Student: The target is an ArnR1-like winged helix-turn-helix domain-containing protein from a Thorarchaeota archaeon, possibly just one domain of it: MNIQYISQPRVKELLLQLKWGDRFEEEMREALEAIHESELDFEQIKRELTESGLVLQLRGEGGNPYLALTDMGQAIADLLHEIEFILTPR

The starting binder is a nanobody: QVQLQESGGGLVQAGGSLRLSCAASAALSDFIWYGWYRQAPGKERAAAAAAHRNGGAVAADSVKGRFTISRDNAKNTVYLQMNSLKPEDTAVYYCAADDFSRGFAYYWGQGTQVTVSS

Numbering each chain sequentially, how does it sit?

Tutor: Every structure and binding verdict here comes from computation, not measurement. The binder's Trp33 in CDR1 and Val58 in CDR2 rest on Leu56 of a target strand, and Val58 also reaches target Leu58. The backbone of binder Ala57 hydrogen-bonds to target Asp71. The binder's His52 and Phe100 meet Glu51 on a target helix, its Phe104 lies against target Arg59, and its framework Lys43 forms a salt bridge with target Glu61.

Student: How would you characterise the effect of A50P+G56D on binding?

Tutor: Very unfavourable: predicted binding suffers greatly. In CDR2, Ala50 grazes target Leu56, and Gly56 skims target Gly53, Thr70 and Asp71. The mutant cannot be placed reliably. Proline may distort the backbone, or aspartate may crowd a tight spot.

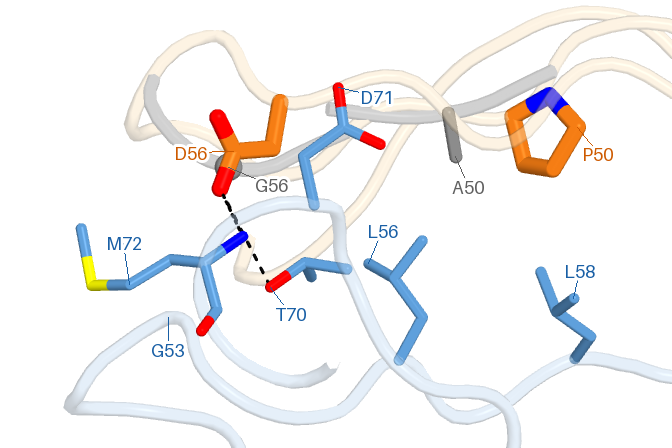
A50P+G56D near target Leu56, Thr70 and Asp71, with old side chains gray, new ones orange and target residues blue. Dashes in these pictures mark polar contacts in a single prediction; some don't hold up in repeat predictions, and the text doesn't count them.

Student: Is F100Y+F104H worth synthesizing for tighter binding?

Tutor: No, it is predicted to bind worse. These CDR3 phenylalanines lean on target Glu51 and Arg59, and with more polar rings no dependable arrangement emerges. One or both sites may prefer a nonpolar ring.

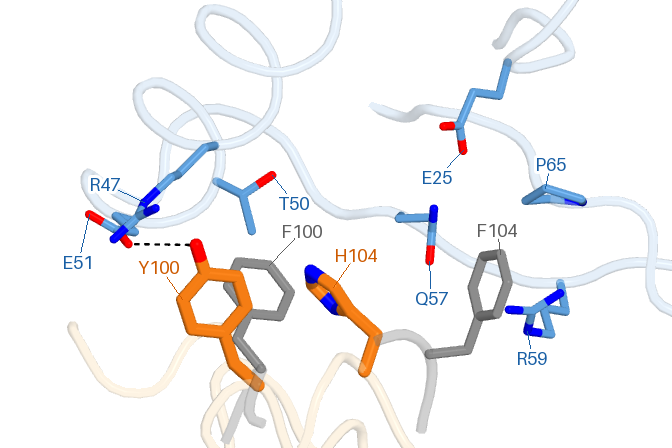
F100Y+F104H with target Glu51, Gln57 and Arg59.

Student: Any binding benefit from A57T?

Tutor: None, it is a predicted liability. Threonine keeps this CDR2 position's backbone hydrogen bonds to target Asp71 and adds one from its side chain, so the contacts don't explain the decline.

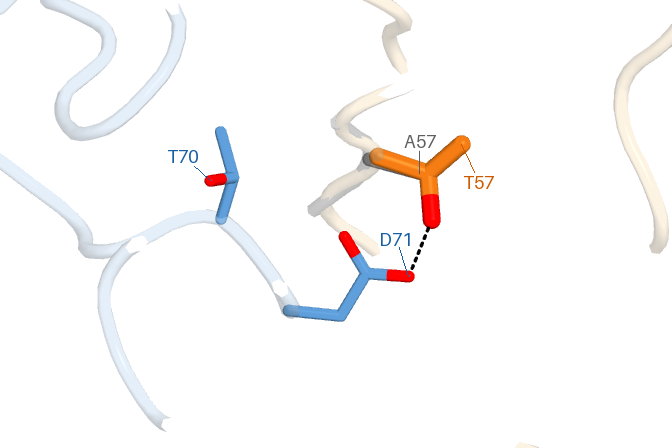
A57T beside target Thr70 and Asp71.

Student: Does I32L+A57T+D98Q bind less or more avidly than the starting design?

Tutor: Far more avidly, by prediction, and it becomes the current lead. In CDR1, Leu32 settles against target Thr50, which isoleucine only brushes. In CDR3, Gln98 hydrogen-bonds to target Gln57, whereas aspartate has no stable partner. Thr57 again bonds to target Asp71.

The binder also shifts: its Trp33 and Tyr106 gain hydrogen bonds to target Gln57 and its His52 reaches target Leu56, while framework Ala46 and Ala47 lose packing. Since A57T alone hurts, the gain presumably comes from the other replacements or the combination.

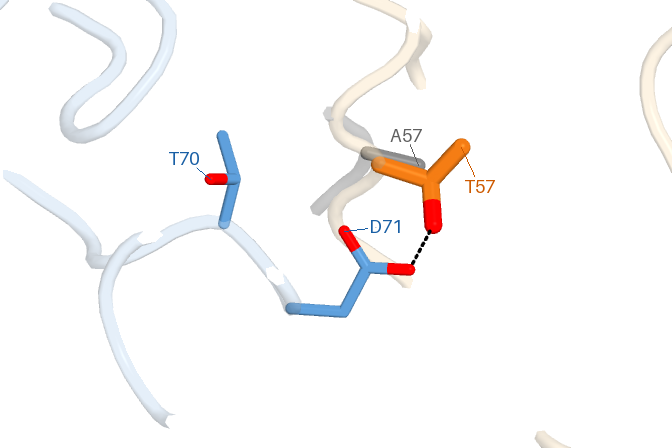
The A57T replacement of this mutant, with target Thr70 and Asp71.

Student: What is the effect of V58S+F104L+Y106S?

Tutor: Strongly unfavourable for computed binding. In the current lead, Val58 covers target Leu56 and Thr70, Phe104 grazes target Glu51, and Tyr106 of CDR3 bonds to target Gln57 while lying against Arg59. The mutant has no trustworthy placement, perhaps because smaller side chains remove too much packing surface.

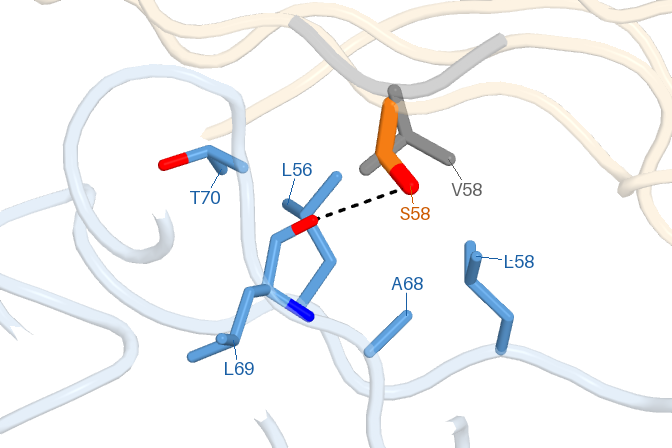
V58S among target Leu56, Leu58, Ala68 and Thr70.

Student: Would T57I+Y106D be worth making?

Tutor: Yes, likely: predicted binding improves, and this is now the current lead. Ile57 drops threonine's side-chain bond to target Asp71 but keeps the backbone bonds. Asp106 gives up tyrosine's bonds to target Gln57 and forms a salt bridge with the positively charged target Arg59. Binder Phe104 also gains contact with target Lys46. The charge pairing is a plausible reason, though either replacement could contribute.

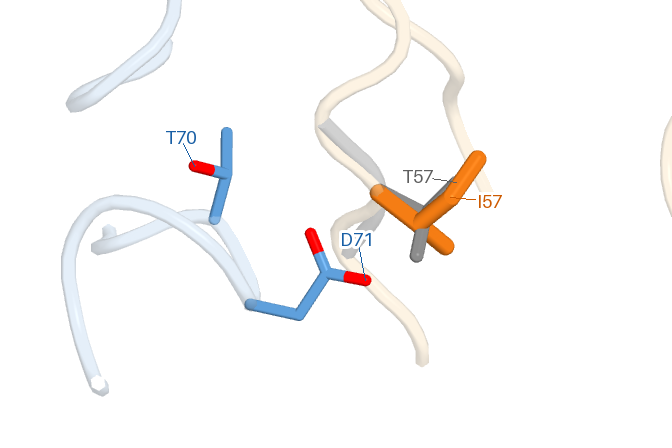
T57I next to target Thr70 and Asp71.

Student: Does binding gain anything from L32V+A50S+F104M?

Tutor: Nothing, it is a severe predicted liability. The current lead has Leu32 on target Thr50, Phe104 on target Lys46 and Thr50, and Ala50 just reaching target Leu56. No convincing complex emerges for the mutant. It may lose its fit against the helix, but no single replacement can be blamed.

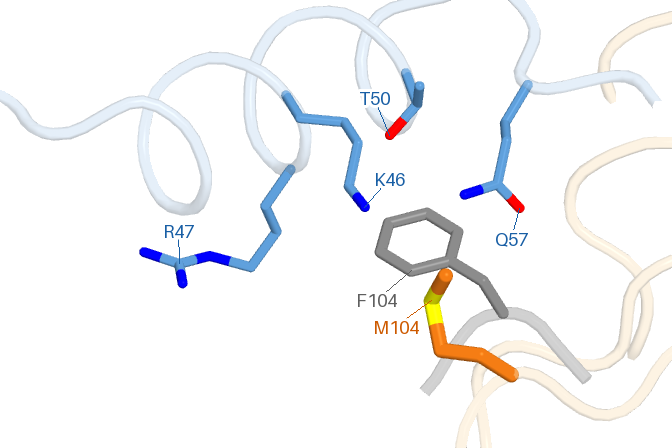
F104M, overlaid on the earlier design's pose, near target Lys46, Thr50 and Gln57.

Student: Does D106N bind less or more avidly than the current lead?

Tutor: Less avidly, as modelled. Asparagine is about the size of aspartate but neutral. The salt bridge to target Arg59 fades to a faint touch, and binder Phe104 leaves target Lys46. This suggests that the negative charge matters here.

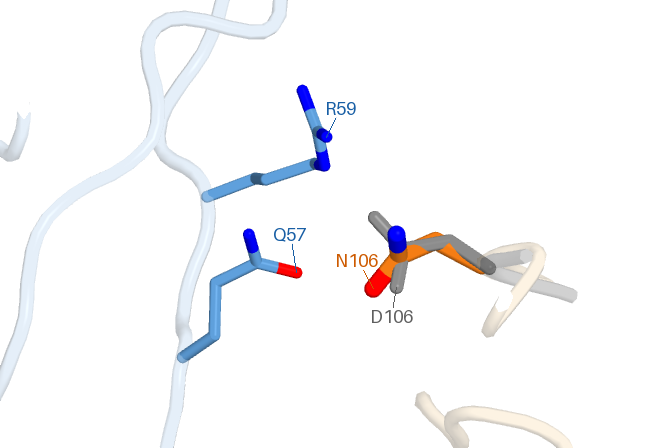
D106N with target Gln57 and Arg59.

Student: How does A50S+G55P+D106E affect binding?

Tutor: Predicted binding suffers badly. Beforehand, Ala50 skims target Leu56, Gly55 of CDR2 skims target Asp71 and Met72, and Asp106 pairs with target Arg59. Afterwards the binder's position is uncertain. Glutamate keeps the charge but is longer, serine adds polarity, and proline may forbid a turn that glycine allows. Any of these could be responsible.

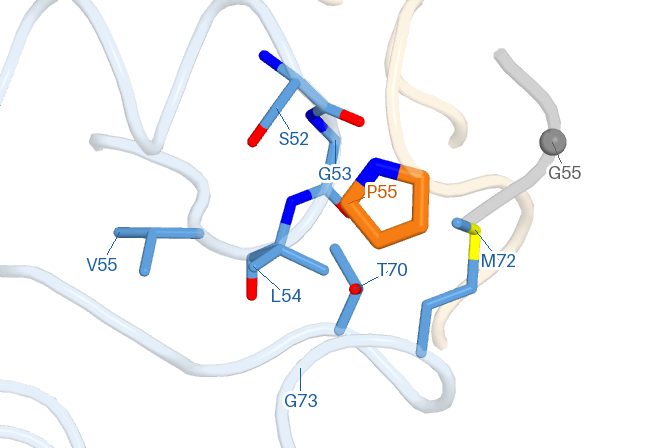
G55P, overlaid on the earlier design's pose, near target Gly53, Thr70 and Met72.

Student: Should I synthesize G56A+Q98E if I want tighter binding?

Tutor: Probably not; predicted binding looks about unchanged, so the current lead stays. Ala56 puts a methyl group against target Thr70 and Met72, which glycine hardly reaches. Glu98 loses glutamine's hydrogen bond to target Gln57. A gain and a loss may be cancelling.

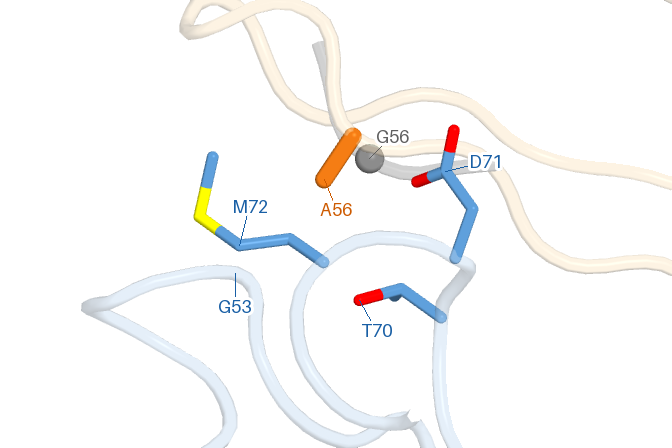
G56A with target Gly53, Thr70, Asp71 and Met72.

Student: Any benefit from I57R?

Tutor: None, it is a large liability in the predictions. Arginine retains the backbone bonds and even adds a salt bridge to target Asp71. However, binder Val58 loses target Ala68, and Phe104 moves from target Lys46 toward Gln57, Arg59 and Pro65. As with A57T, an extra polar link to Asp71 fails to pay off, here possibly because packing elsewhere is disturbed.

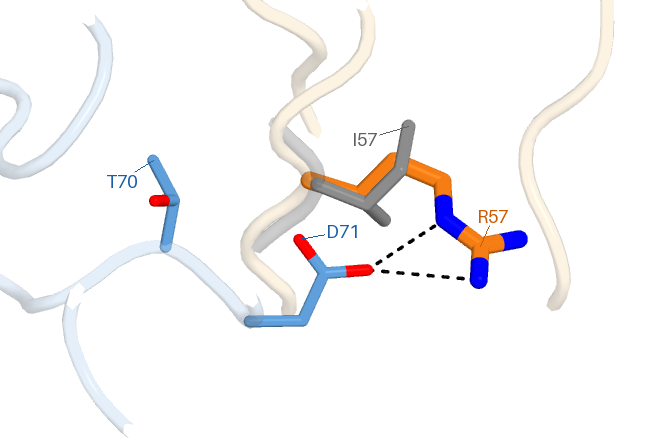
I57R beside target Thr70 and Asp71.

Student: Does L32N+N54R hold the target less or more avidly?

Tutor: About equally, by prediction, and it is not carried forward. Asn32 only brushes target Thr50 and Glu51, giving up leucine's packing. In CDR2, Arg54 preserves asparagine's bond to the backbone of target Glu51 and adds contact with target Ser52, which may compensate.

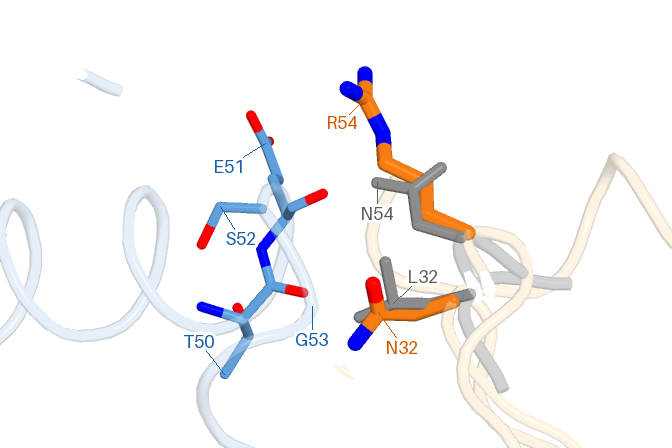
L32N+N54R along target Thr50, Glu51, Ser52 and Gly53.

Student: How would you describe the effect of G56A+D106G?

Tutor: Unfavourable: modelled binding weakens. Ala56 again meets target Thr70 and Met72, but Gly106 has no side chain to pair with target Arg59. The binder's Leu32 and Phe104 also lose their hold on target Thr50 and Lys46. The missing salt bridge is a likely cause, in line with D106N.

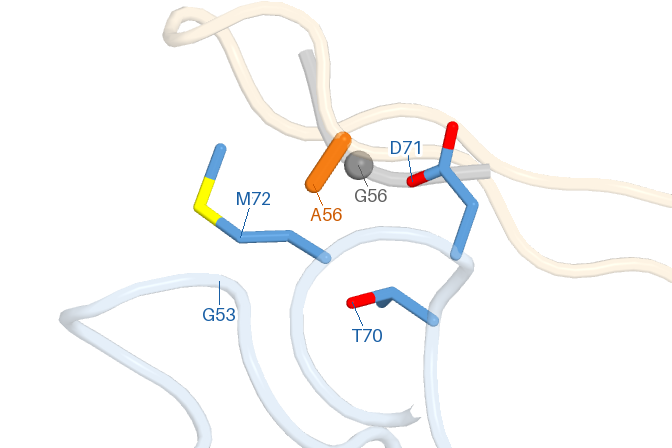
The G56A replacement of this mutant, near target Thr70 and Met72.

Student: Is W33Q+N54I+V58S worth synthesizing?

Tutor: No, it is expected to bind worse. Gln33 keeps tryptophan's contact with target Leu56 and its bond to the backbone of target Gln57, but loses target Leu58. Ile54 trades a bond to the backbone of target Glu51 for contact with target Gly53. Ser58 merely skims target Leu56, Ala68 and Thr70, where valine sits snugly. Poorer coverage of the target's leucines could explain the decline.

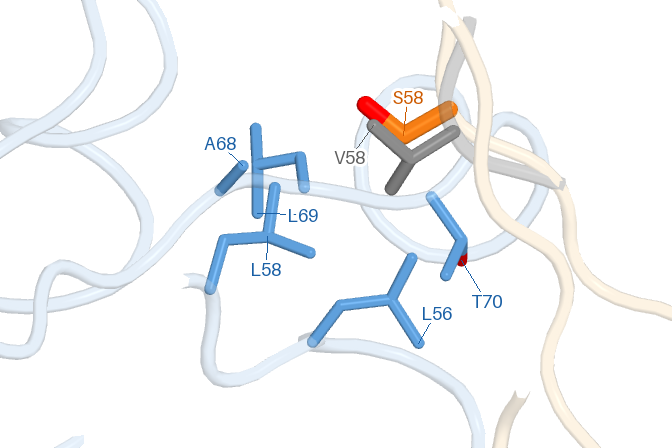
V58S facing target Leu56, Ala68 and Thr70.

Student: Is there a binding benefit from A50M?

Tutor: No, it carries a heavy predicted penalty. Methionine does press on target Leu56, which alanine only grazes, but the binder shifts. Its Trp33 leaves target Gln57 and Leu58 for Thr50, and its Leu32 slides from target Thr50 to Glu51. The extra bulk seems to push the binder out of a better fit.

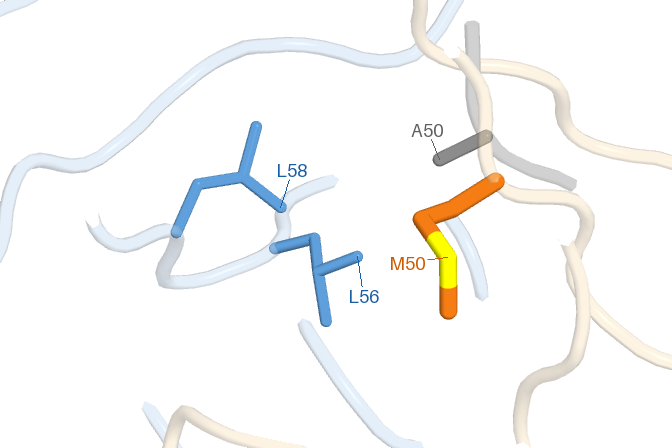
A50M with target Leu56 and Leu58.

Student: Does G56A alone bind less or more avidly than the current lead?

Tutor: More avidly, according to the prediction, and it becomes the current lead. Alanine rests on target Thr70, where glycine makes only slight contact. Binder His52 gains a hydrogen bond to the backbone of target Glu51 as Asn54 loses its own. The methyl group probably fills a small gap, which suggests that Q98E and D106G each mask its benefit in the earlier pairs.

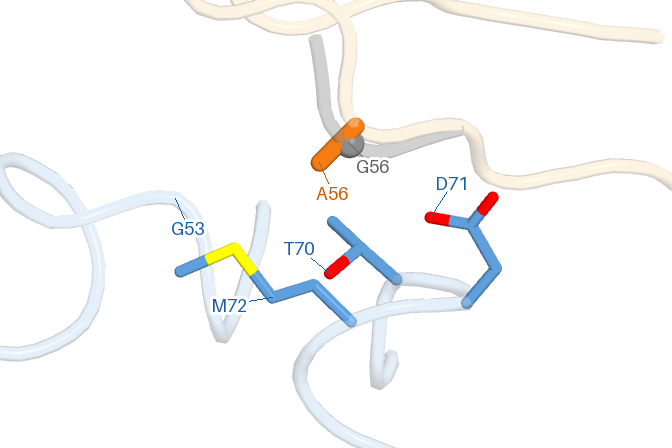
G56A beside target Gly53, Thr70, Asp71 and Met72.

Student: Which design is best overall?

Tutor: That one, which carries I32L+G56A+A57I+D98Q+Y106D relative to the start. Its modelled interface is confident, and it is predicted to bind far better than the starting design: QVQLQESGGGLVQAGGSLRLSCAASAALSDFLWYGWYRQAPGKERAAAAAAHRNGAIVAADSVKGRFTISRDNAKNTVYLQMNSLKPEDTAVYYCAAQDFSRGFADYWGQGTQVTVSS

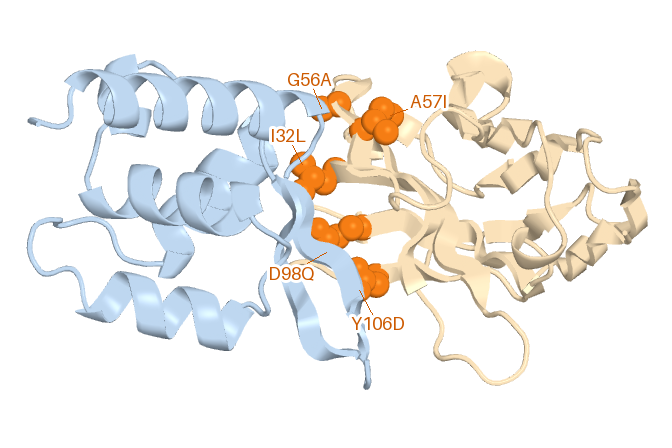
The whole final complex, with the target pale blue, the binder pale orange and side chains that differ from the start as orange spheres.

Student: So what does this target want from a binder?

Tutor: The predictions favour nonpolar cover for the target's Leu56, Leu58 and Ala68, supplied by binder Trp33 and Val58. Along the target helix, the binder's Leu32, Phe100 and Phe104 provide packing, while its His52 and Asn54 bond to the backbone. Support for these side chains comes from contacts and combined replacements, so their individual worth is uncertain.

The clearer preferences are a negative aspartate at binder position 106 for target Arg59, a neutral glutamine at 98 for target Gln57, and a small alanine at 56 against target Thr70. Binder position 57 holds target Asp71 through its backbone, and isoleucine serves there.

The predictions discourage bulk at binder position 50, removing the charge at 106, and reaching for target Asp71 with a polar side chain at 57. Mutants with proline in CDR2, serine at 58 or a replacement for Phe104 also fare poorly, though always alongside other changes. An added contact is worth having only if the interface as a whole gains from it.